An arginine sits near the middle of this site on a Fur family transcriptional regulator, with a pair of aromatic rings to one side and a helix rich in charged residues to the other. A 94-residue minibinder meets this surface mainly through its first helix. The structures and binding effects described here all come from computation, not from experiment.

Target sequence: MREIKMKEYLKKFEEICRQHGIKVTPQRLAIYRELLTSKDHPSAVNIYEKVKEYFPHISLDTVNRTLLLFADLGLAQIIEGRGDPKRFDPNLSPHHHFRCIKCGRIIDFYCQEYDQLKVPEDLQKKYIITRMRVNIEGICDECQKKTS

Starting binder: SFEDNMPGNEGLSPEEKKEKTKRIMYTLLEVFFMLLYPQYLSLKHEGKSEKEIREFLEEQYNKGLKELKEAGAPEEYIEKFKEMFEEFMKEVFQ

The two are predicted to dock like this:
Amino acid sequence: MREIKMKEYLKKFEEICRQHGIKVTPQRLAIYRELLTSKDHPSAVNIYEKVKEYFPHISLDTVNRTLLLFADLGLAQIIEGRGDPKRFDPNLSPHHHFRCIKCGRIIDFYCQEYDQLKVPEDLQKKYIITRMRVNIEGICDECQKKTS
Amino acid sequence: SFEDNMPGNEGLSPEEKKEKTKRIMYTLLEVFFMLLYPQYLSLKHEGKSEKEIREFLEEQYNKGLKELKEAGAPEEYIEKFKEMFEEFMKEVFQ
């Protein structure tokens, strides 16, 4: 994690927690750190296994509830699809996802043309639109090597 | 030894214990300062003076240092903790 980005995330974290009366605790920060430093978009189990290494008494339930709290507070977004466990994305910048259907790897990518996609007019007339994101599915480079 | 008492080190080779212990210890030090930064921001928001904020931060540092020493942490971790605190104080009070 780049140090400049870490301070920006921690500043946002403190601000949001303070606004909602949420205590900033070592366990919650440890969970947030693992979320921010993951190269993948981790599930609660992925985070739990990392945090348990230095907080051995933490429960999976605590990690799961904390990650859901982060999503409710806008510190992360939930990525769902295809029956997989929930994954958590702390990247709050506009971006899009590639998902490998073989290994489940989720990769952030940026595409200005996709940022400019128009929501269909009939949806805009009927619903309040809060976000649009492009999700691309395929087979990643590492999994392509294994299939040969 | 300190490495032998770390959770999850059972069955690891001496080199594996040392590597895992270093990773875990550096993570704990990092989390300490990740906690300290929001505490600093909260105190600024409350309108505490620079003197009051410095006293709080130094108190937290001394508590953390005491915990490291009581746990028998090797000197390299004590020195790293001190270095990280000095950098933290430079950054927030520039």

That central arginine is the target's Arg33. Each trial mutates the working design, the best binder so far, and is compared with it.

## Trial 1: K20R and L35Y

What happens when K20R and L35Y arrive together? Predicted binding is far stronger, and both enter the working design.

The binder's Leu35 rests against target Val24, Pro26 and Leu29, and the larger tyrosine keeps these while reaching Thr25. Binder Arg20 grazes target Glu53, where the lysine had no lasting partner, and binder Leu28 picks up target Phe55. Broader surface coverage and charge attraction may both help, but neither mutation can take the credit alone.

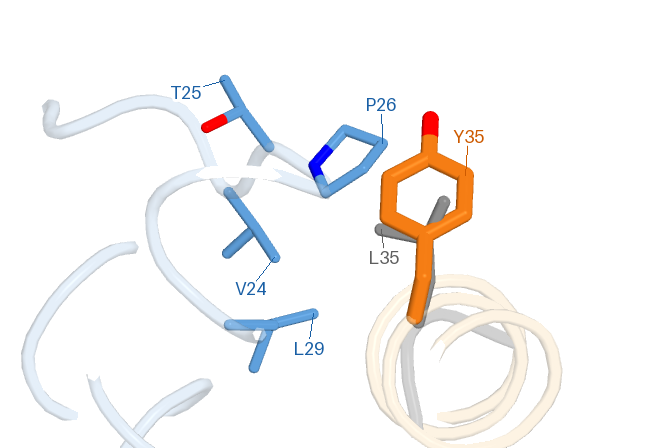
L35Y, with the old side chain in gray, the new one in orange, and target Val24, Thr25, Pro26 and Leu29 in blue. Only one of the repeated predictions is pictured each time, with dashes for its possible hydrogen bonds; the text counts only contacts that most of the models share.

## Trial 2: V31Y

How does an aromatic ring fare in V31Y? It ranks lower, so valine stays.

Binder Val31 sits against the target's small Ala30. Tyrosine also reaches target Arg33, Tyr54 and Phe55 and forms a hydrogen bond to Glu34, but binder Leu28 loses its contact with Phe55. The ring probably crowds a close-fitting part of the interface, costing more than its new contacts return.

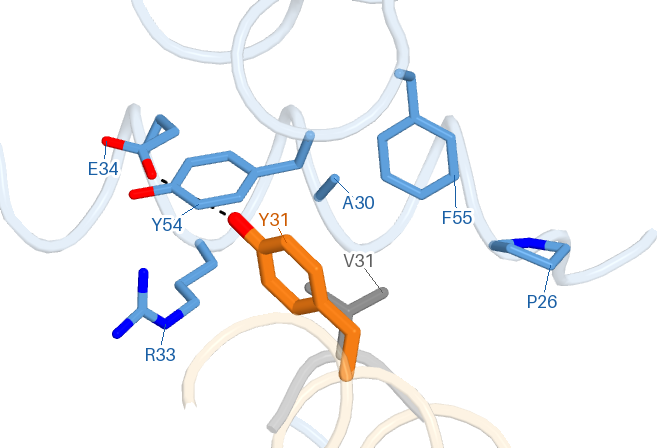
V31Y among target Pro26, Ala30, Arg33, Glu34, Tyr54 and Phe55.

## Trial 3: H45F

Does trading one ring for another with H45F matter? The ranking hardly moves, and histidine is kept.

Binder His45 lies against target Arg18 and hydrogen-bonds to it. Phenylalanine preserves the contact but cannot make the bond, while binder Ser42 gains a hydrogen bond to target Glu14. The loss and gain may cancel.

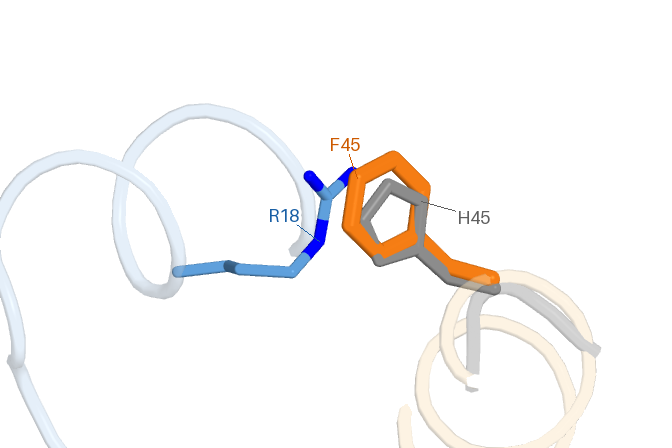
H45F beside target Arg18.

## Trial 4: P38S

What does P38S do within the first helix? The variant is more likely to bind, by the model, and becomes the working design.

Binder Pro38 touches target Glu14 and Val24, whereas serine touches only Glu14. Nearby contacts shift too: binder Val31 gains target Pro26, binder Met34 trades target Met6 for Leu29, and binder Tyr35 lets go of target Val24. Proline lacks the backbone NH needed for regular helical hydrogen bonding, so replacing it may let the helix settle better against the target.

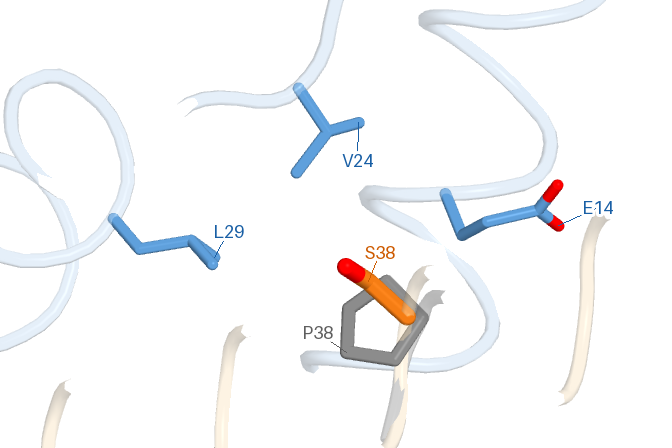
P38S with target Glu14, Val24 and Leu29.

## Trial 5: L28M

Is a more flexible side chain, through L28M, any different? By the score it is about equal, and leucine remains.

Binder Leu28 leans on target Tyr54 and Phe55. Methionine holds only Tyr54, while binder Thr27 gains target Arg33. The contact with Phe55 seems dispensable here.

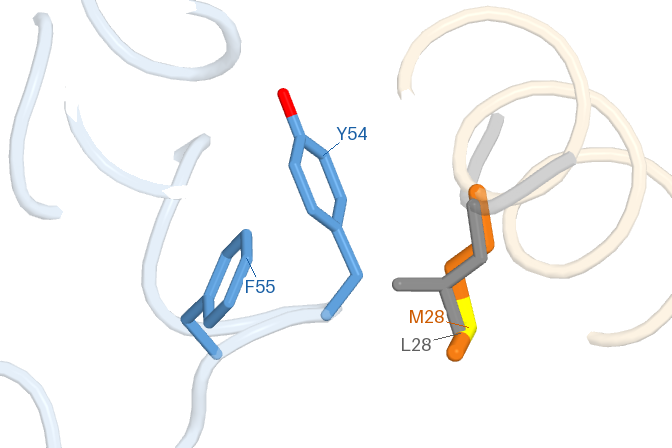
L28M next to target Tyr54 and Phe55.

## Trial 6: S42Y

What comes of enlarging a serine with S42Y? Predicted binding is essentially unchanged, so the mutation is dropped.

Binder Ser42 only brushes target Glu14. Tyrosine lies against target Arg18 instead, and binder Ser38 picks up target Val24. These contacts bring no evident benefit, perhaps because position 42 is at the margin of the interface.

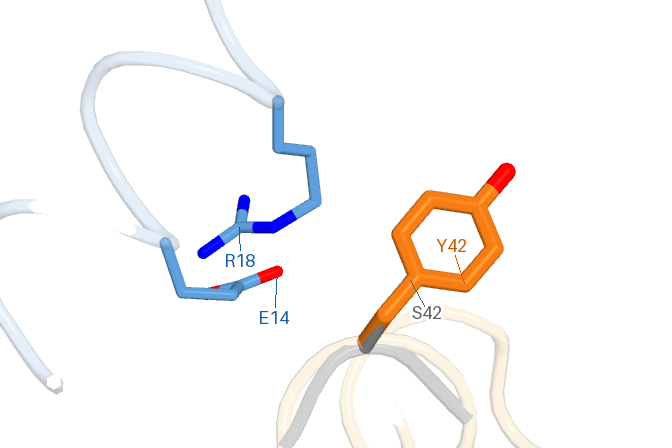
S42Y near target Glu14 and Arg18.

## Trial 7: V31W and S42H

How do V31W and S42H perform as a pair? They rank far worse, and neither is kept.

At binder position 31, tryptophan gives up valine's contact with target Pro26, retains Ala30 and spreads over Arg33, Glu34, Tyr54 and Phe55. Binder His42 hydrogen-bonds to target Glu14 and touches Arg18. Meanwhile, binder Ile24, Leu28 and Glu30 lose their packing against target Glu53, Phe55 and Arg33, respectively. The echo of V31Y makes bulk at position 31 the likelier cause, though this trial cannot separate the mutations.

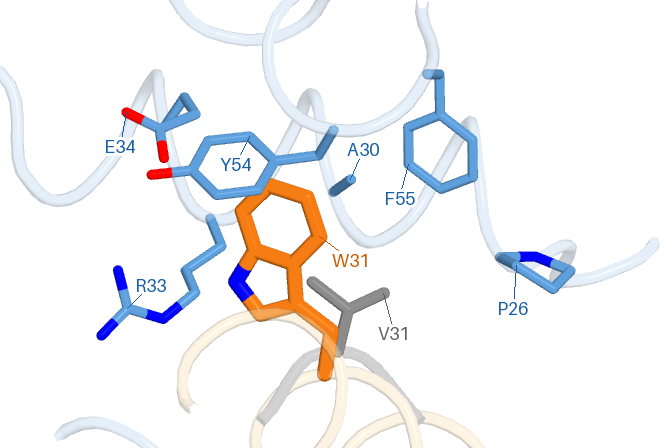
V31W among target Pro26, Ala30, Arg33, Glu34, Tyr54 and Phe55.

## Trial 8: Y35N and S38D

And the polar pair Y35N and S38D? This variant is far less likely to bind, by the model, and is set aside.

In the working design, Tyr35 covers target Pro26 and Leu29, and Ser38 meets target Glu14. The variant cannot be placed reliably on the target, so its contacts are unknown. Repulsion between the new aspartate and Glu14 is one plausible explanation.

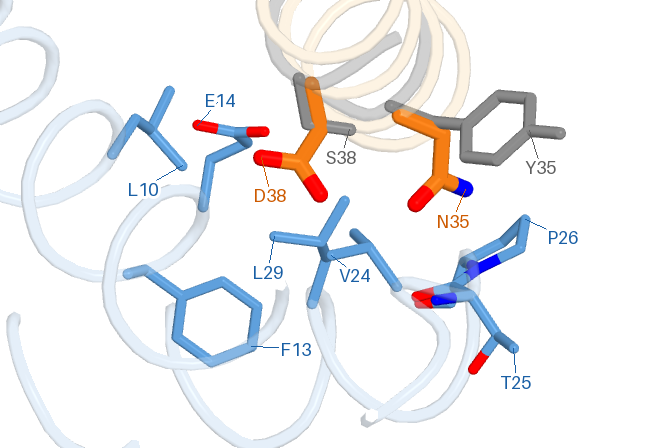
Y35N and S38D laid onto the earlier design's pose, near target residues including Glu14, Val24, Pro26 and Leu29.

## Trial 9: L28K and S42E

What follows from adding charges with L28K and S42E? The result ranks about level with the working design, which stays as it is.

Binder Lys28 keeps target Tyr54, possibly through its hydrocarbon stem, but loses Phe55. Binder Glu42 skims target Glu14 just as serine did, and binder Ser38 slips away from that glutamate. Both mutated positions appear to tolerate charge.

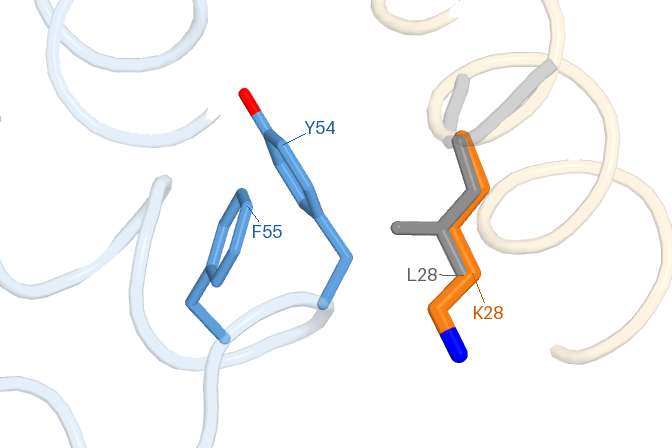
L28K alongside target Tyr54 and Phe55.

## Trial 10: Y35N

What does Y35N do alone? Predicted binding stays about the same, and tyrosine is retained.

Binder Asn35 still touches target Pro26 and Leu29, although binder Ser38 loses target Glu14. The aromatic ring therefore looks unnecessary in this background. That points to S38D, alone or in combination with Y35N, as the source of the large drop in trial 8.

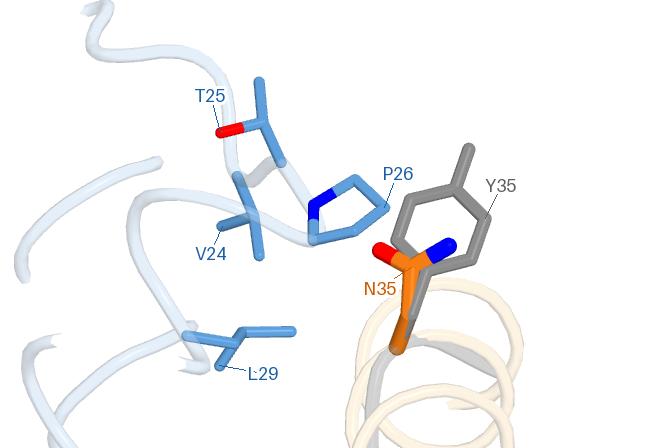
Y35N with target Val24, Thr25, Pro26 and Leu29.

## Trial 11: E30R and Y35I

Where do E30R and Y35I leave the binder? It is far inferior by the score, and both are discarded.

Before the change, binder Glu30 forms a salt bridge with target Arg33, and binder Tyr35 rests on target Pro26 and Leu29. Afterward, no trustworthy bound arrangement emerges. Since position 35 accepts asparagine, suspicion falls on E30R, which would set two positive charges face to face. Isoleucine, branched close to the backbone, could also contribute.

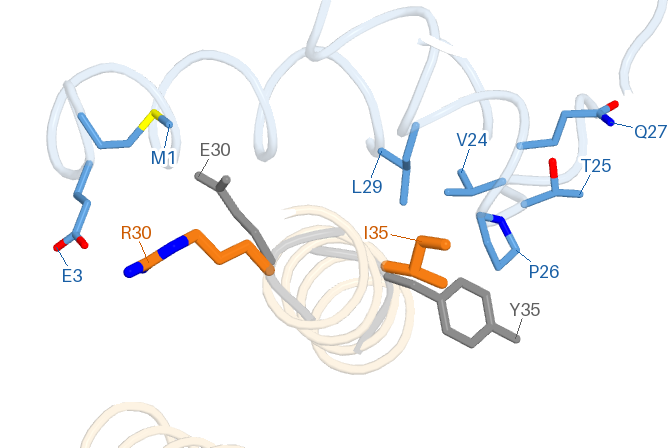
Y35I and E30R laid onto the earlier design's pose, with target residues including Val24, Thr25, Pro26 and Leu29.

## Trial 12: S42R

Does a positive charge from S42R change anything? The variant ranks much the same, so serine stays.

Binder Arg42 could in principle pair with target Glu14, but like serine it makes only glancing contact. Having an opposite charge nearby does not guarantee a salt bridge.

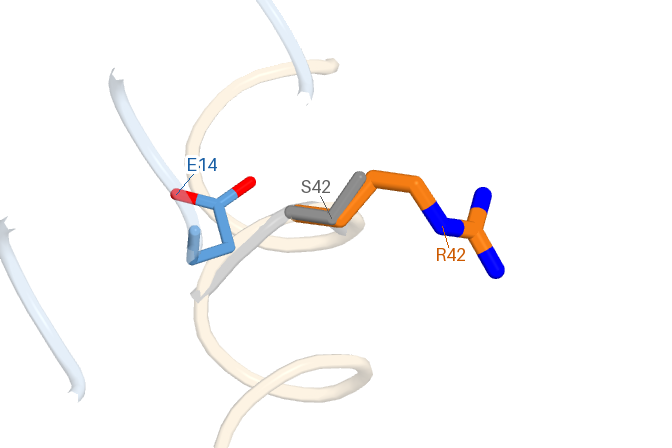
S42R near target Glu14.

## Trial 13: E91R

How does the charge reversal E91R play out on the third helix? The binder is about as likely to bind as before, by the model, and glutamate is kept.

Binder Glu91 forms a salt bridge with target Lys7, whereas arginine finds no stable partner. The bridge seems to be worth little, perhaps because water competes for both charges.

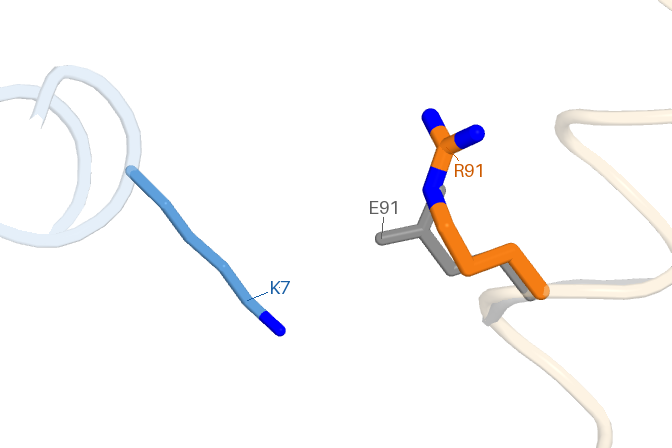
E91R with target Lys7.

## Trial 14: E30D and L41F

What is the effect of combining E30D with L41F? Predicted binding holds roughly steady, and neither is carried forward.

The shorter Asp30 of the binder keeps the salt bridge to target Arg33 but loses glutamate's packing against it. Binder Phe41 adds target Leu10 to leucine's partners, Lys11 and Glu14. Elsewhere, binder Ser42 and Glu91 settle against target Glu14 and Lys7, while binder Ile24 and Tyr37 lose target Glu53 and Lys11. Charge may matter more than length at position 30, although the mutations could be offsetting each other.

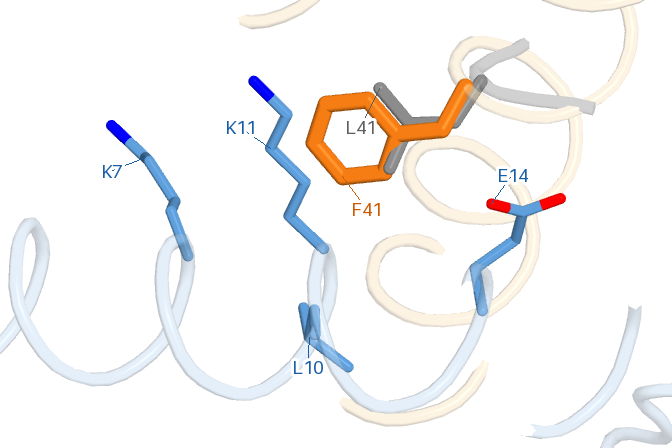
L41F among target Lys7, Leu10, Lys11 and Glu14.

## Trial 15: Y37W

Does the size of the ring count in Y37W? The two designs are about even by the score, so tyrosine remains.

Binder Trp37 lies along target Lys7, Leu10 and Lys11, as Tyr37 does. Either ring can cover the leucine and the nonpolar stems of the lysines, and the larger one finds nothing new.

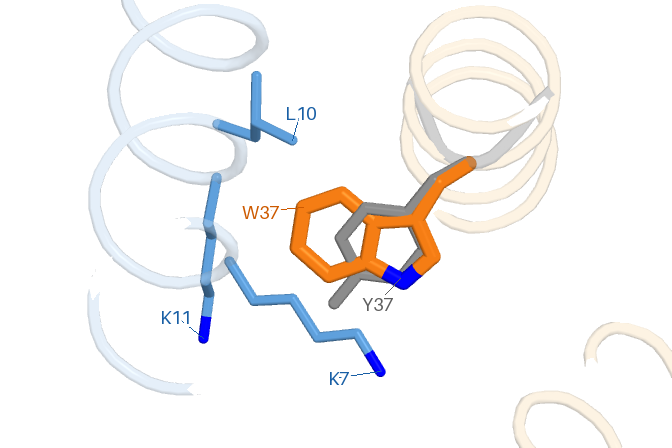
Y37W beside target Lys7, Leu10 and Lys11.

## Trial 16: R23K

What about R23K, which exchanges one positive side chain for another? It ranks neither clearly higher nor lower, and arginine stays.

Binder Arg23 makes a salt bridge with target Glu53, while the shorter lysine has no persistent contact. This bridge, too, appears to contribute little.

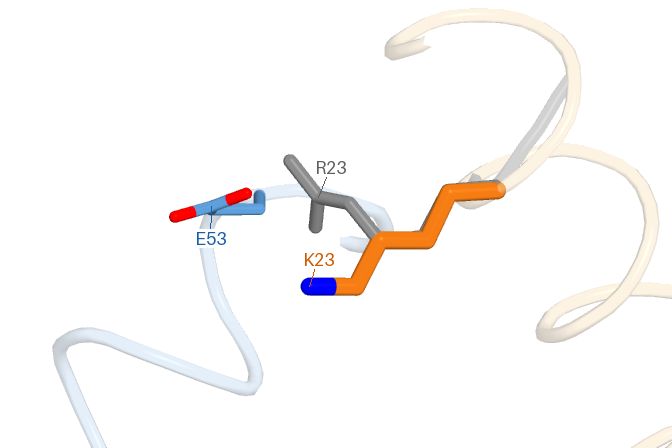
R23K near target Glu53.

## What this target wants

The best design overall is the one from trial 4, carrying K20R, L35Y and P38S. It ranks far higher than the starting binder, and its interface is predicted with confidence.

Its sequence: SFEDNMPGNEGLSPEEKKERTKRIMYTLLEVFFMYLYSQYLSLKHEGKSEKEIREFLEEQYNKGLKELKEAGAPEEYIEKFKEMFEEFMKEVFQ

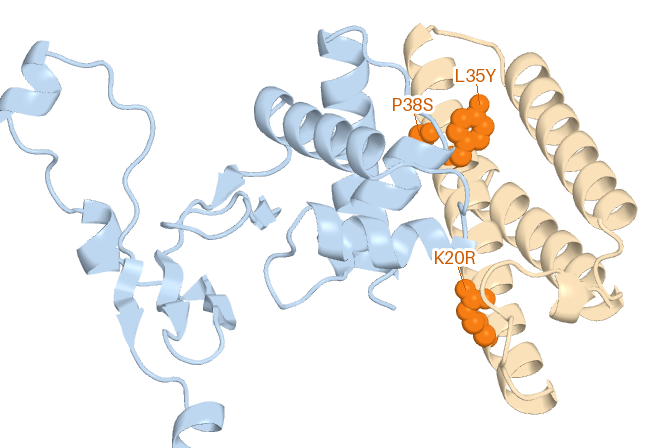
The whole final complex, with the target in pale blue, the binder in pale orange, and side chains that differ from the start as orange spheres.

The predictions favor a helix that lies close along the site. At its center, they favor a compact side chain such as binder Val31 against target Pro26 and Ala30, and probably an acid at binder position 30 to pair with target Arg33. At binder position 38, facing target Glu14, serine is preferred to proline. Binder Arg20 and Tyr35 are favored as a pair, though asparagine serves about as well at 35 once Ser38 is present.

Around this center, the modelled interface is largely nonpolar packing. Binder Ile24, Thr27 and Leu28 gather at target Tyr54, while binder Met34, Tyr37 and Leu41 cover the surface around target Leu10 and Lys11. The substitutions tried at 28, 37 and 41 make little difference, as do single changes at 23, 42, 45 and 91.

The predictions argue against large aromatic rings at binder position 31, even though they touch more of the target. With less certainty, because the evidence comes from paired mutations, they also argue against like charges near the center: a positive residue at 30 facing target Arg33, or an acid at 38 facing target Glu14.